User: What is the target, and where does the binder sit?

Expert: The target is NusB, a bacterial transcription antitermination protein. The site is mostly helical, mixing nonpolar and aromatic side chains with charged ones, many of them arginines.

User: Here are the target and the starting minibinder, which has 65 residues.

Target: MQEPLAPKQGRRTRGRKVTREERMETRGRARALQALYAADLRDLTQVKRIATTVFDDLAIDPAERLFASRLIATVADRGAVLDAALVEVTANWRLERLGAIERSVLRLAAAELAREETPVKVVLQEAVHLAERYGTERSARFVNGVLDAYARRLGRL

Starting binder: MSSSYGFFEMVLMLFNSDVFKKFFPKEEIDKLADELLSAIKNNEDLDDEDRKKLLDKYKKVKKKF

The predicted pose of the binder on its target:
């Protein structure tokens, strides 16, 4: 049995091991991914407005929303530059040929790396987790490989 | 849980929000809903239990359109 979030279990005091439910950033990344996926289906230039609607409808708490909104703002402001850098690392692939989940996770992770507020290894771990949860095992392996190469190209690994 | 379950659940949550109504033409919403239903029915990674859960969620969401 995994370590469940049972009442008064004290999981949050076990050193660096924190349950996923206790990390609002993990929830914020999932919400940002959901908004980015919806925007990608329609119109990425509207990603801020689409995210506002999604976050309002999901009634997420303020800290989670603030974290998610910062990621979305970075995608909105720097998306073209981030996409270009991702294309360079993925030499044999275009973003258009990727599945929508892989594309959205990569954009989100690149945006978080550009913010330089989250440790690089945490960004990569969380991106792989999103790809596992919302994509396939193959998606997760692909995302891991691309982001490892991307972070090394940035000199961040 | 089946590897595709998270994806379908995420998309169903979007249908439950106003995002599609606000930003997508009705014809595109209807097309996406039909594609989602077909994808849930035909996905080879879903087990029977997960497929049934997703189909039940789809029916509830579809009533709102």
């Amino acid at each position: 049995m995994q370590e469940p979030l049972a009442p008064k279990q004290g999981r949050r005091t076990r050193g660096r091991k924190v349950t996923r439910e206790e990390r609002m950033e993990t929830r914020g990344r999932a919400r940002a991914l959901q908004a980015l996926y919806a925007a990608d289906l329609r119109d990425l230039t509207q990603v801020k407005r689409i995210a506002t609607t999604v976050f309002d409808d999901l009634a997420i708490d303020p800290a989670e929303r603030l974290f998610a909104s910062r990621l979305i703002a970075t995608v909105a402001d720097r998306g073209a530059v981030l996409d270009a850098a991702l294309v360079e690392v993925t030499a044999n692939w275009r973003l258009e040929r990727l599945g929508a989940i892989e594309r959205s996770v990569l954009r989100l992770a690149a945006a978080e790396l550009a913010r330089e507020e989250t440790p690089v290894k945490v960004v990569l771990q969380e991106a792989v987790h999103l790809a596992e949860r919302y994509g396939t095992e193959r998606s997760a392996r692909f995302v891991n490989g691309v982001l490892d190469a991307y972070a090394r190209r940035l000199g961040r690994l | 849980m089946s590897s595709s379950y998270g994806f379908f659940e995420m998309v169903l949550m979007l249908f439950n929000s106003d995002v599609f109504k606000k930003f997508f033409p009705k014809e595109e919403i209807d097309k996406l809903a039909d594609e989602l239903l077909s994808a849930i029915k035909n996905n080879e990674d879903l087990d029977d239990e997960d497929r049934k859960k997703l189909l039940d969620k789809y029916k509830k969401v579809k009533k709102k359109f």

Expert: Every structure and outcome here is a computed prediction, not a laboratory measurement. Each variant is compared with the working design, the best one so far.

User: If L14F and F23W were the only differences from the start, would predicted binding remain the same?

Expert: No, it would decrease sharply. Originally, binder Leu14 in helix 1 rests against target Gln34, Tyr37 and Ala38, while binder Phe23 in helix 2 lies on target Gln46, Arg49 and Ile50. The variant cannot be placed reliably. Larger rings may crowd the interface, but neither change can be blamed alone.

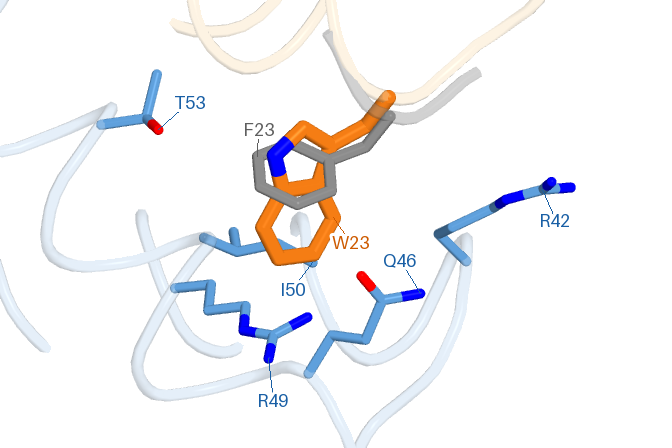
F23W laid onto the earlier pose near target Arg42, Gln46, Arg49 and Ile50, with the old side chain gray, the new one orange and target residues blue. Each close-up shows one of several predicted models, with close polar atoms joined by dashes; some don't hold up in repeat predictions, and the text doesn't count them.

User: Is L14V expected to enhance or reduce affinity?

Expert: It is expected to reduce it greatly. The shorter valine keeps target Ala38 but no longer reaches Gln34 or Tyr37. A new salt bridge from binder Glu9 to target Arg133 does not compensate, suggesting that leucine's reach matters here.

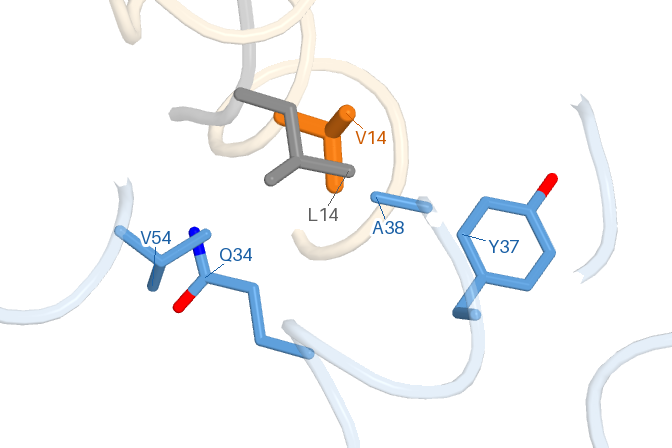
L14V beside target Gln34, Tyr37, Ala38 and Val54.

User: Explain what V19T with F20I, both in helix 2, does to binding.

Expert: The pair impairs predicted binding. Binder Val19 sits on target Ile50 and Val54; threonine loses Ile50, although it adds Thr53 and hydrogen bonds to Asp57 and the Val54 backbone. Binder Ile20 loses phenylalanine's faint touch on target Leu41. The polar gains may not repay the lost nonpolar packing.

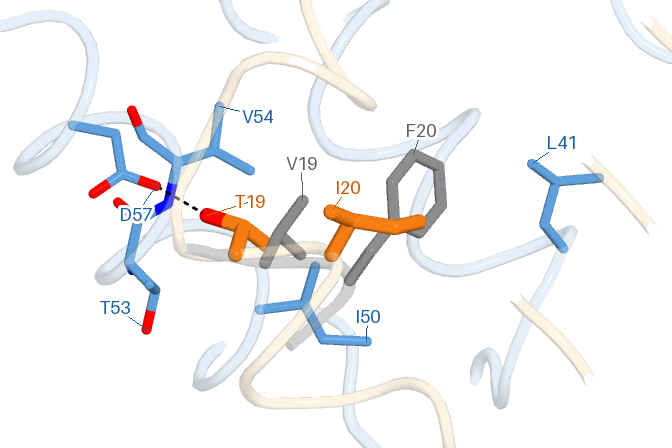
V19T and F20I with target Leu41, Ile50, Thr53, Val54 and Asp57.

User: Is binding preserved, improved or reduced following F24H?

Expert: Greatly reduced, in the prediction. Binder Phe24, in the loop after helix 2, leans on target Leu41 and Arg42. With histidine, no dependable pose emerges. Its smaller, more polar ring probably suits leucine and the arginine's hydrocarbon stem poorly.

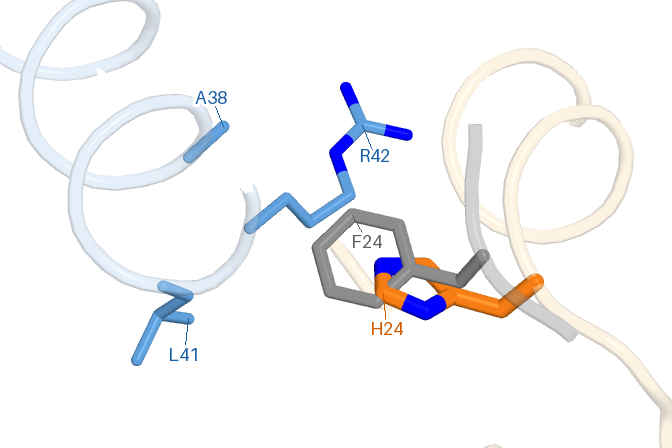
F24H near target Ala38, Leu41 and Arg42.

User: If the binder carried F23L, would its binding get stronger?

Expert: No, it is predicted to weaken instead. Leucine keeps the backbone hydrogen bond to target Arg42 and the contact with Ile50, but gives up Gln46 and Arg49. Binder Glu28 also loses its salt bridge to target Arg42. A flat ring seems to cover this surface better.

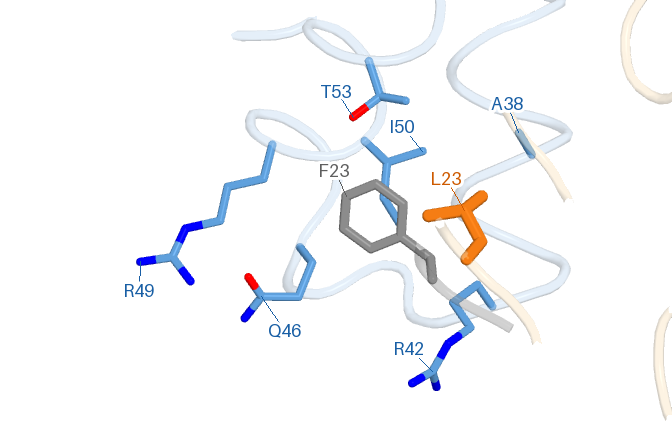
F23L among target Arg42, Gln46, Arg49 and Ile50.

User: With S3Y, in the N-terminal loop, as the only difference, would binding remain the same?

Expert: No, predicted binding would increase, and this becomes the working design. Binder Ser3 only grazes target Glu132, Arg133 and Gly135, and tyrosine finds no lasting partner. Binder Ser4 gains a hydrogen bond to the target Arg133 backbone, but the tyrosine's own contacts do not explain the gain.

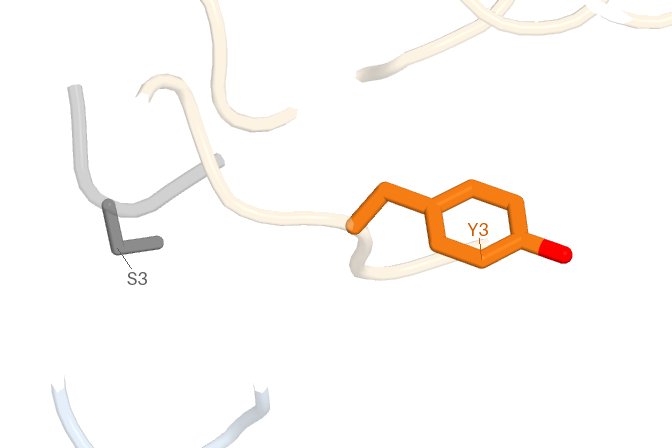
S3Y with the old binder laid onto the new pose and no target residue close enough to draw.

User: Is S4P expected to be affinity-enhancing or affinity-reducing?

Expert: It is expected to be enhancing, and it is carried forward. Proline trades serine's hydrogen bond for packing against target Tyr134 and Gly135. Binder Tyr3 now settles on target Gly135 and Thr136, and binder Met1 reaches Thr136 too. Proline restricts the backbone, which may hold this loop against the target.

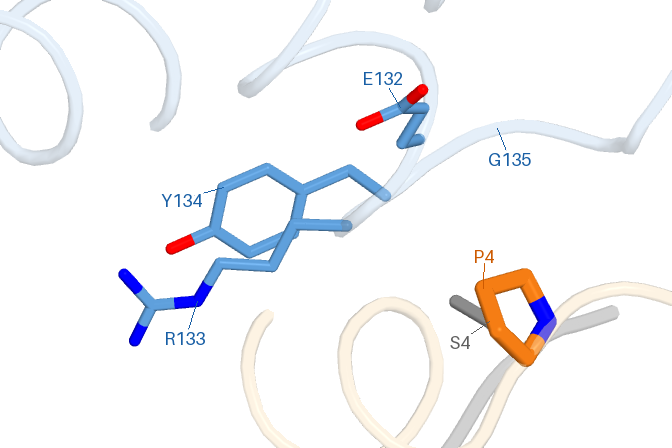
S4P beside target Arg133, Tyr134 and Gly135.

User: What does P4Y together with F24Q do to binding?

Expert: It severely impairs modelled binding. The variant has no trustworthy pose, having replaced both the proline on target Tyr134 and Gly135 and the ring on target Leu41 and Arg42. Polar glutamine recalls the histidine result at position 24, though either change could contribute.

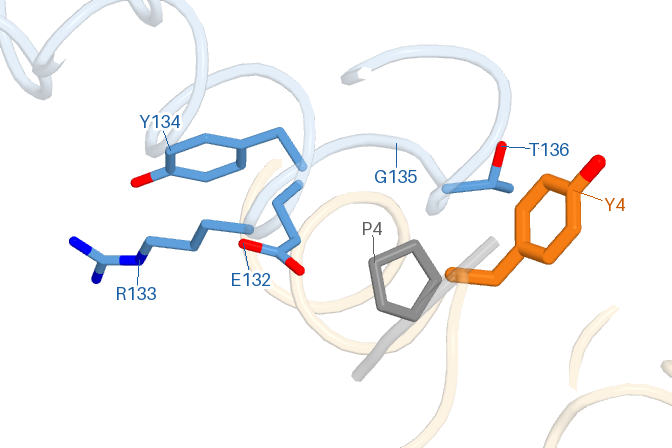
P4Y near target Arg133, Tyr134, Gly135 and Thr136.

User: Following F24W, is binding preserved, improved or reduced?

Expert: It is predicted to be preserved, and the working design keeps Phe24. Tryptophan retains target Leu41 and Arg42 and adds Ala38, while binder Val11 and Pro25 lose their contacts with target Tyr37 and Arg42, respectively. A larger, mostly nonpolar ring appears to fit without a net benefit.

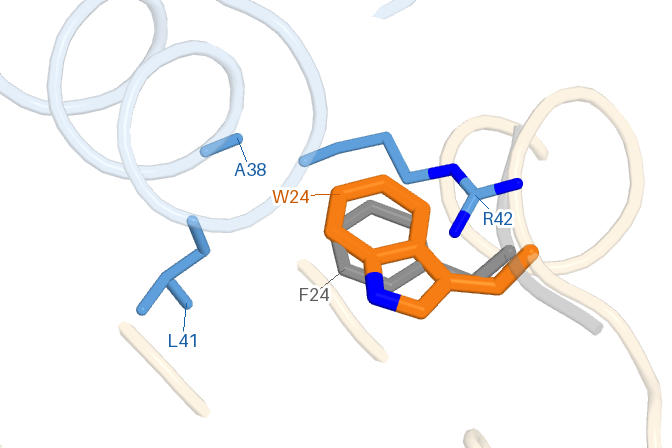
F24W with target Ala38, Leu41 and Arg42.

User: Would M1Y with E28L make binding stronger?

Expert: No, computed binding would stay about the same, so neither is kept. Binder Tyr1 adds target Arg138 to methionine's contact with Thr136. In helix 3, binder Leu28 forfeits the salt bridge to target Arg42 and merely brushes Leu41 and Arg42. The effects may cancel, or both may be small.

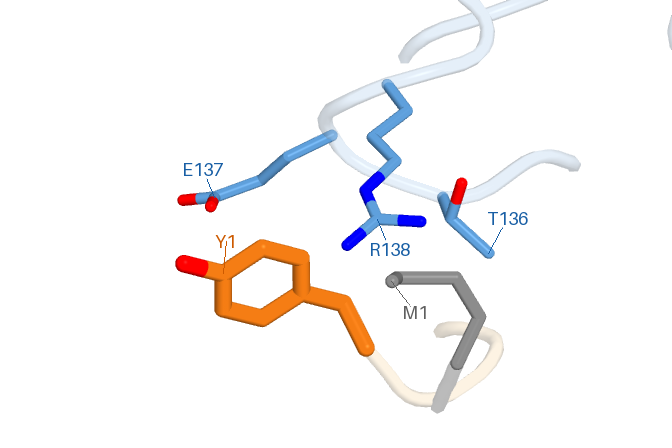
M1Y beside target Thr136, Glu137 and Arg138.

User: If F7M and F24Y were the only differences, would binding remain the same?

Expert: No, it is predicted to fall steeply. Binder Phe7 in helix 1 meets target Tyr37, Ile101 and Tyr134; methionine misses Ile101. Binder Tyr24 keeps target Leu41 and Arg42 and adds hydrogen bonds to the Ala38 and Arg42 backbones. Losing a ring beside the target's tyrosines may be costly, but that change is not isolated.

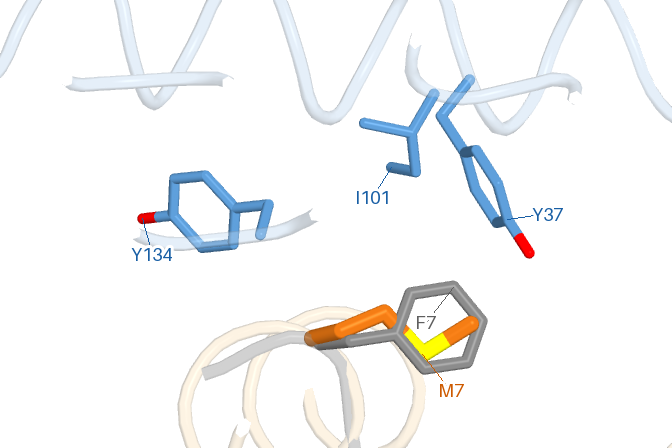
F7M among target Tyr37, Ile101 and Tyr134.

User: Is K22Y with F24Y expected to enhance or reduce affinity?

Expert: It is expected to reduce it. Binder position 22, in helix 2, only skims target Thr53 with either side chain, and binder Tyr24 makes the same hydrogen bonds as before. Both Tyr24 variants lose ground, so burying its hydroxyl may cost more than those bonds return, though each carries another change.

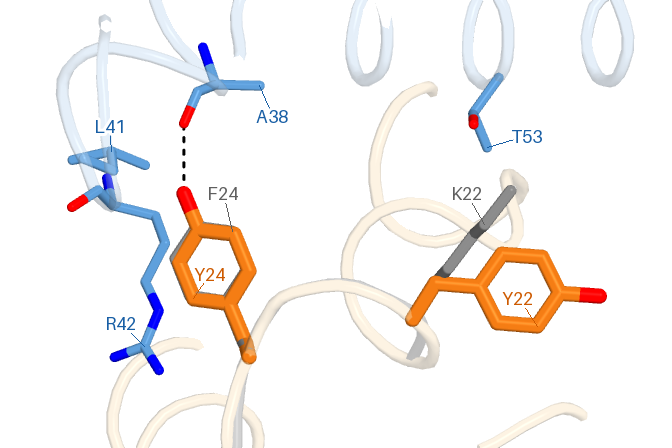
F24Y and K22Y with target Ala38, Leu41, Arg42 and Thr53.

User: Explain what S2M with F23V does to binding.

Expert: It strongly impairs predicted binding. Binder position 2 hardly reaches target Thr136 before or after. Binder Val23 touches target Ile50 and Thr53 but loses Gln46, Arg49 and the backbone hydrogen bond to Arg42, and binder Glu28's salt bridge goes too. The small valine is the likelier cause.

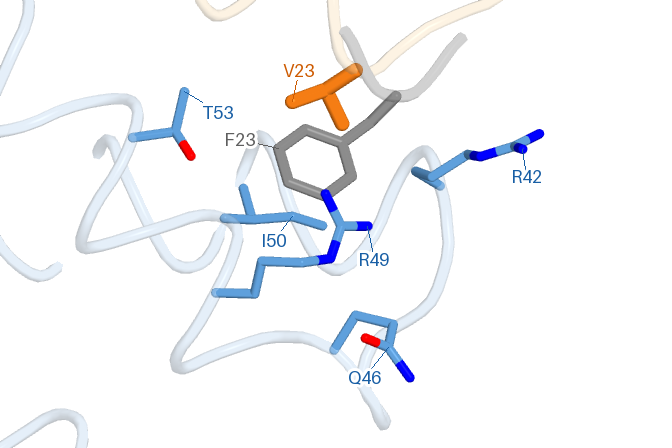
F23V near target Arg42, Gln46, Arg49, Ile50 and Thr53.

User: Is binding preserved, improved or reduced following M1Q and D18G?

Expert: Improved, as modelled, and both join the working design. Binder Gln1 keeps target Thr136, adds Arg138, and hydrogen bonds to Thr136 and the Glu137 and Arg138 backbones. In helix 2, binder Asp18 puts a negative charge beside target Asp57; glycine removes it while retaining the backbone hydrogen bond. Either change could account for the gain.

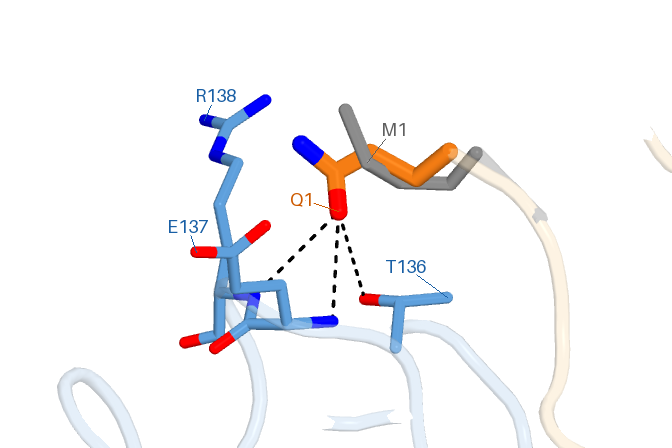
M1Q with target Thr136, Glu137 and Arg138.

User: If the binder carried L12I, would binding get stronger?

Expert: No, predicted binding would stay about the same, and Leu12 remains. Neither side chain at this helix 1 position has a steady contact with the target, so a swap between similar nonpolar residues probably matters little.

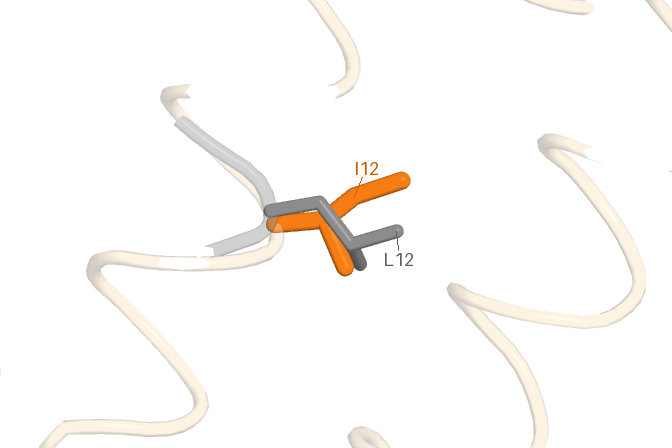
L12I, with no target residue near enough to draw.

User: With F23I as the only difference, would binding remain the same?

Expert: No, a large decrease is predicted. Isoleucine holds target Arg42 and Ile50 but loses Gln46, Arg49 and Thr53, and binder Pro25 slips off Arg42. As with leucine and valine, a branched aliphatic side chain seems unable to span the patch that phenylalanine covers.

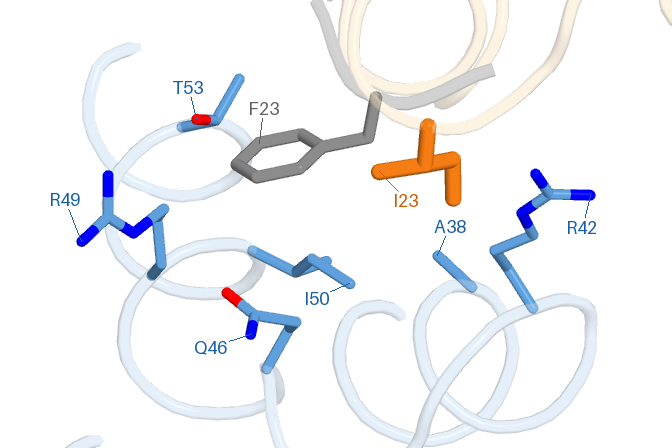
F23I among target Arg42, Gln46, Arg49, Ile50 and Thr53.

User: Is G6E with K53E expected to enhance or reduce affinity?

Expert: It is expected to enhance it, and both are carried forward. In helix 1, binder Glu6 packs against target Arg133 and Tyr134, which glycine scarcely touches. In helix 4, binder Glu53 forms a salt bridge with target Arg14, where lysine has no stable partner. Acids plausibly suit these arginine-rich edges, although the credit cannot be divided.

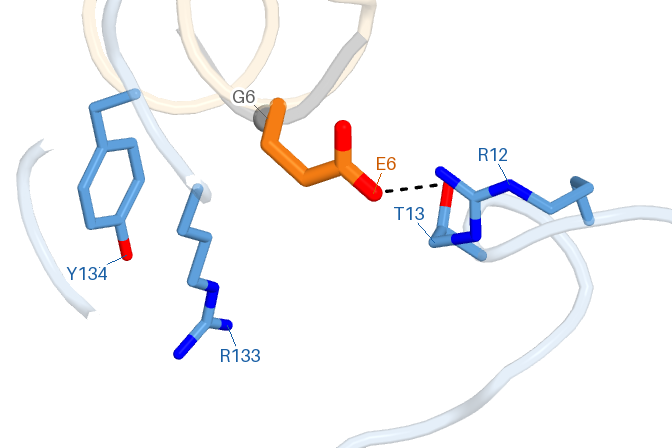
G6E near target Arg12, Thr13, Arg133 and Tyr134.

User: What does F23W with E28A do to binding?

Expert: It impairs computed binding, so neither is kept. Binder Trp23 retains phenylalanine's contacts and adds a hydrogen bond to target Thr53, but binder Ala28 loses the Arg42 salt bridge. Binder Met10 loses its hydrogen bond to target Gln34, and binder Val19 leaves target Ile50. The bulkier ring may displace its neighbours, or the missing charge may matter.

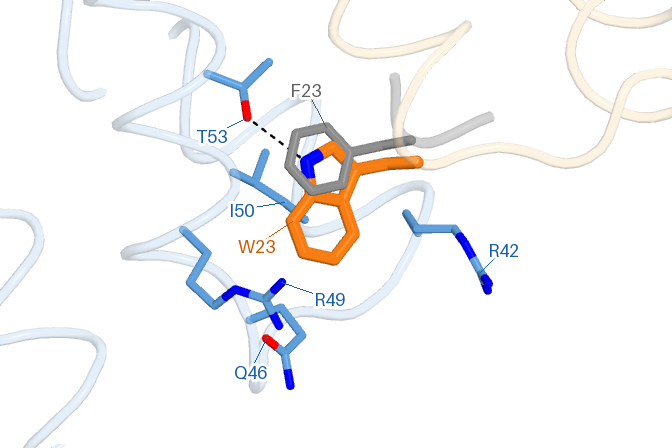
F23W with target Arg42, Gln46, Arg49, Ile50 and Thr53.

User: Which design is best overall?

Expert: The one carrying M1Q, S3Y, S4P, G6E, D18G and K53E. It is predicted to bind far better than the start, with a confidently modelled interface, although Gln1's contacts do not persist in it.

Final binder: QSYPYEFFEMVLMLFNSGVFKKFFPKEEIDKLADELLSAIKNNEDLDDEDRKELLDKYKKVKKKF

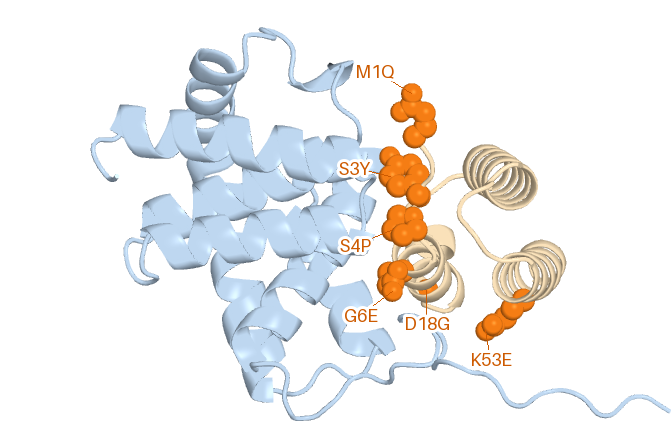
The final complex, with the target pale blue, the binder pale orange and side chains that differ from the start as orange spheres.

User: What does this target want from a binder?

Expert: The predictions favor keeping the nonpolar centre: binder Leu14 against target Gln34, Tyr37 and Ala38, binder Phe23 across target Gln46, Arg49, Ile50 and Thr53, and phenylalanine or tryptophan at binder position 24 against target Leu41 and Arg42. Binder Phe7 and Val19 also look worth keeping, though the evidence comes from paired changes.

The gains come around that centre. Binder Tyr3 and Pro4 lie along the target's Tyr134 to Thr136 stretch. Less certainly, the predictions favor binder glutamates at 6 and 53 near target arginines, and no negative charge at 18 beside target Asp57.

They disfavor shortening binder Leu14, replacing the ring at 23 with an aliphatic side chain, and putting polar groups at 24. Extra hydrogen bonds do not reliably make up for disturbed packing.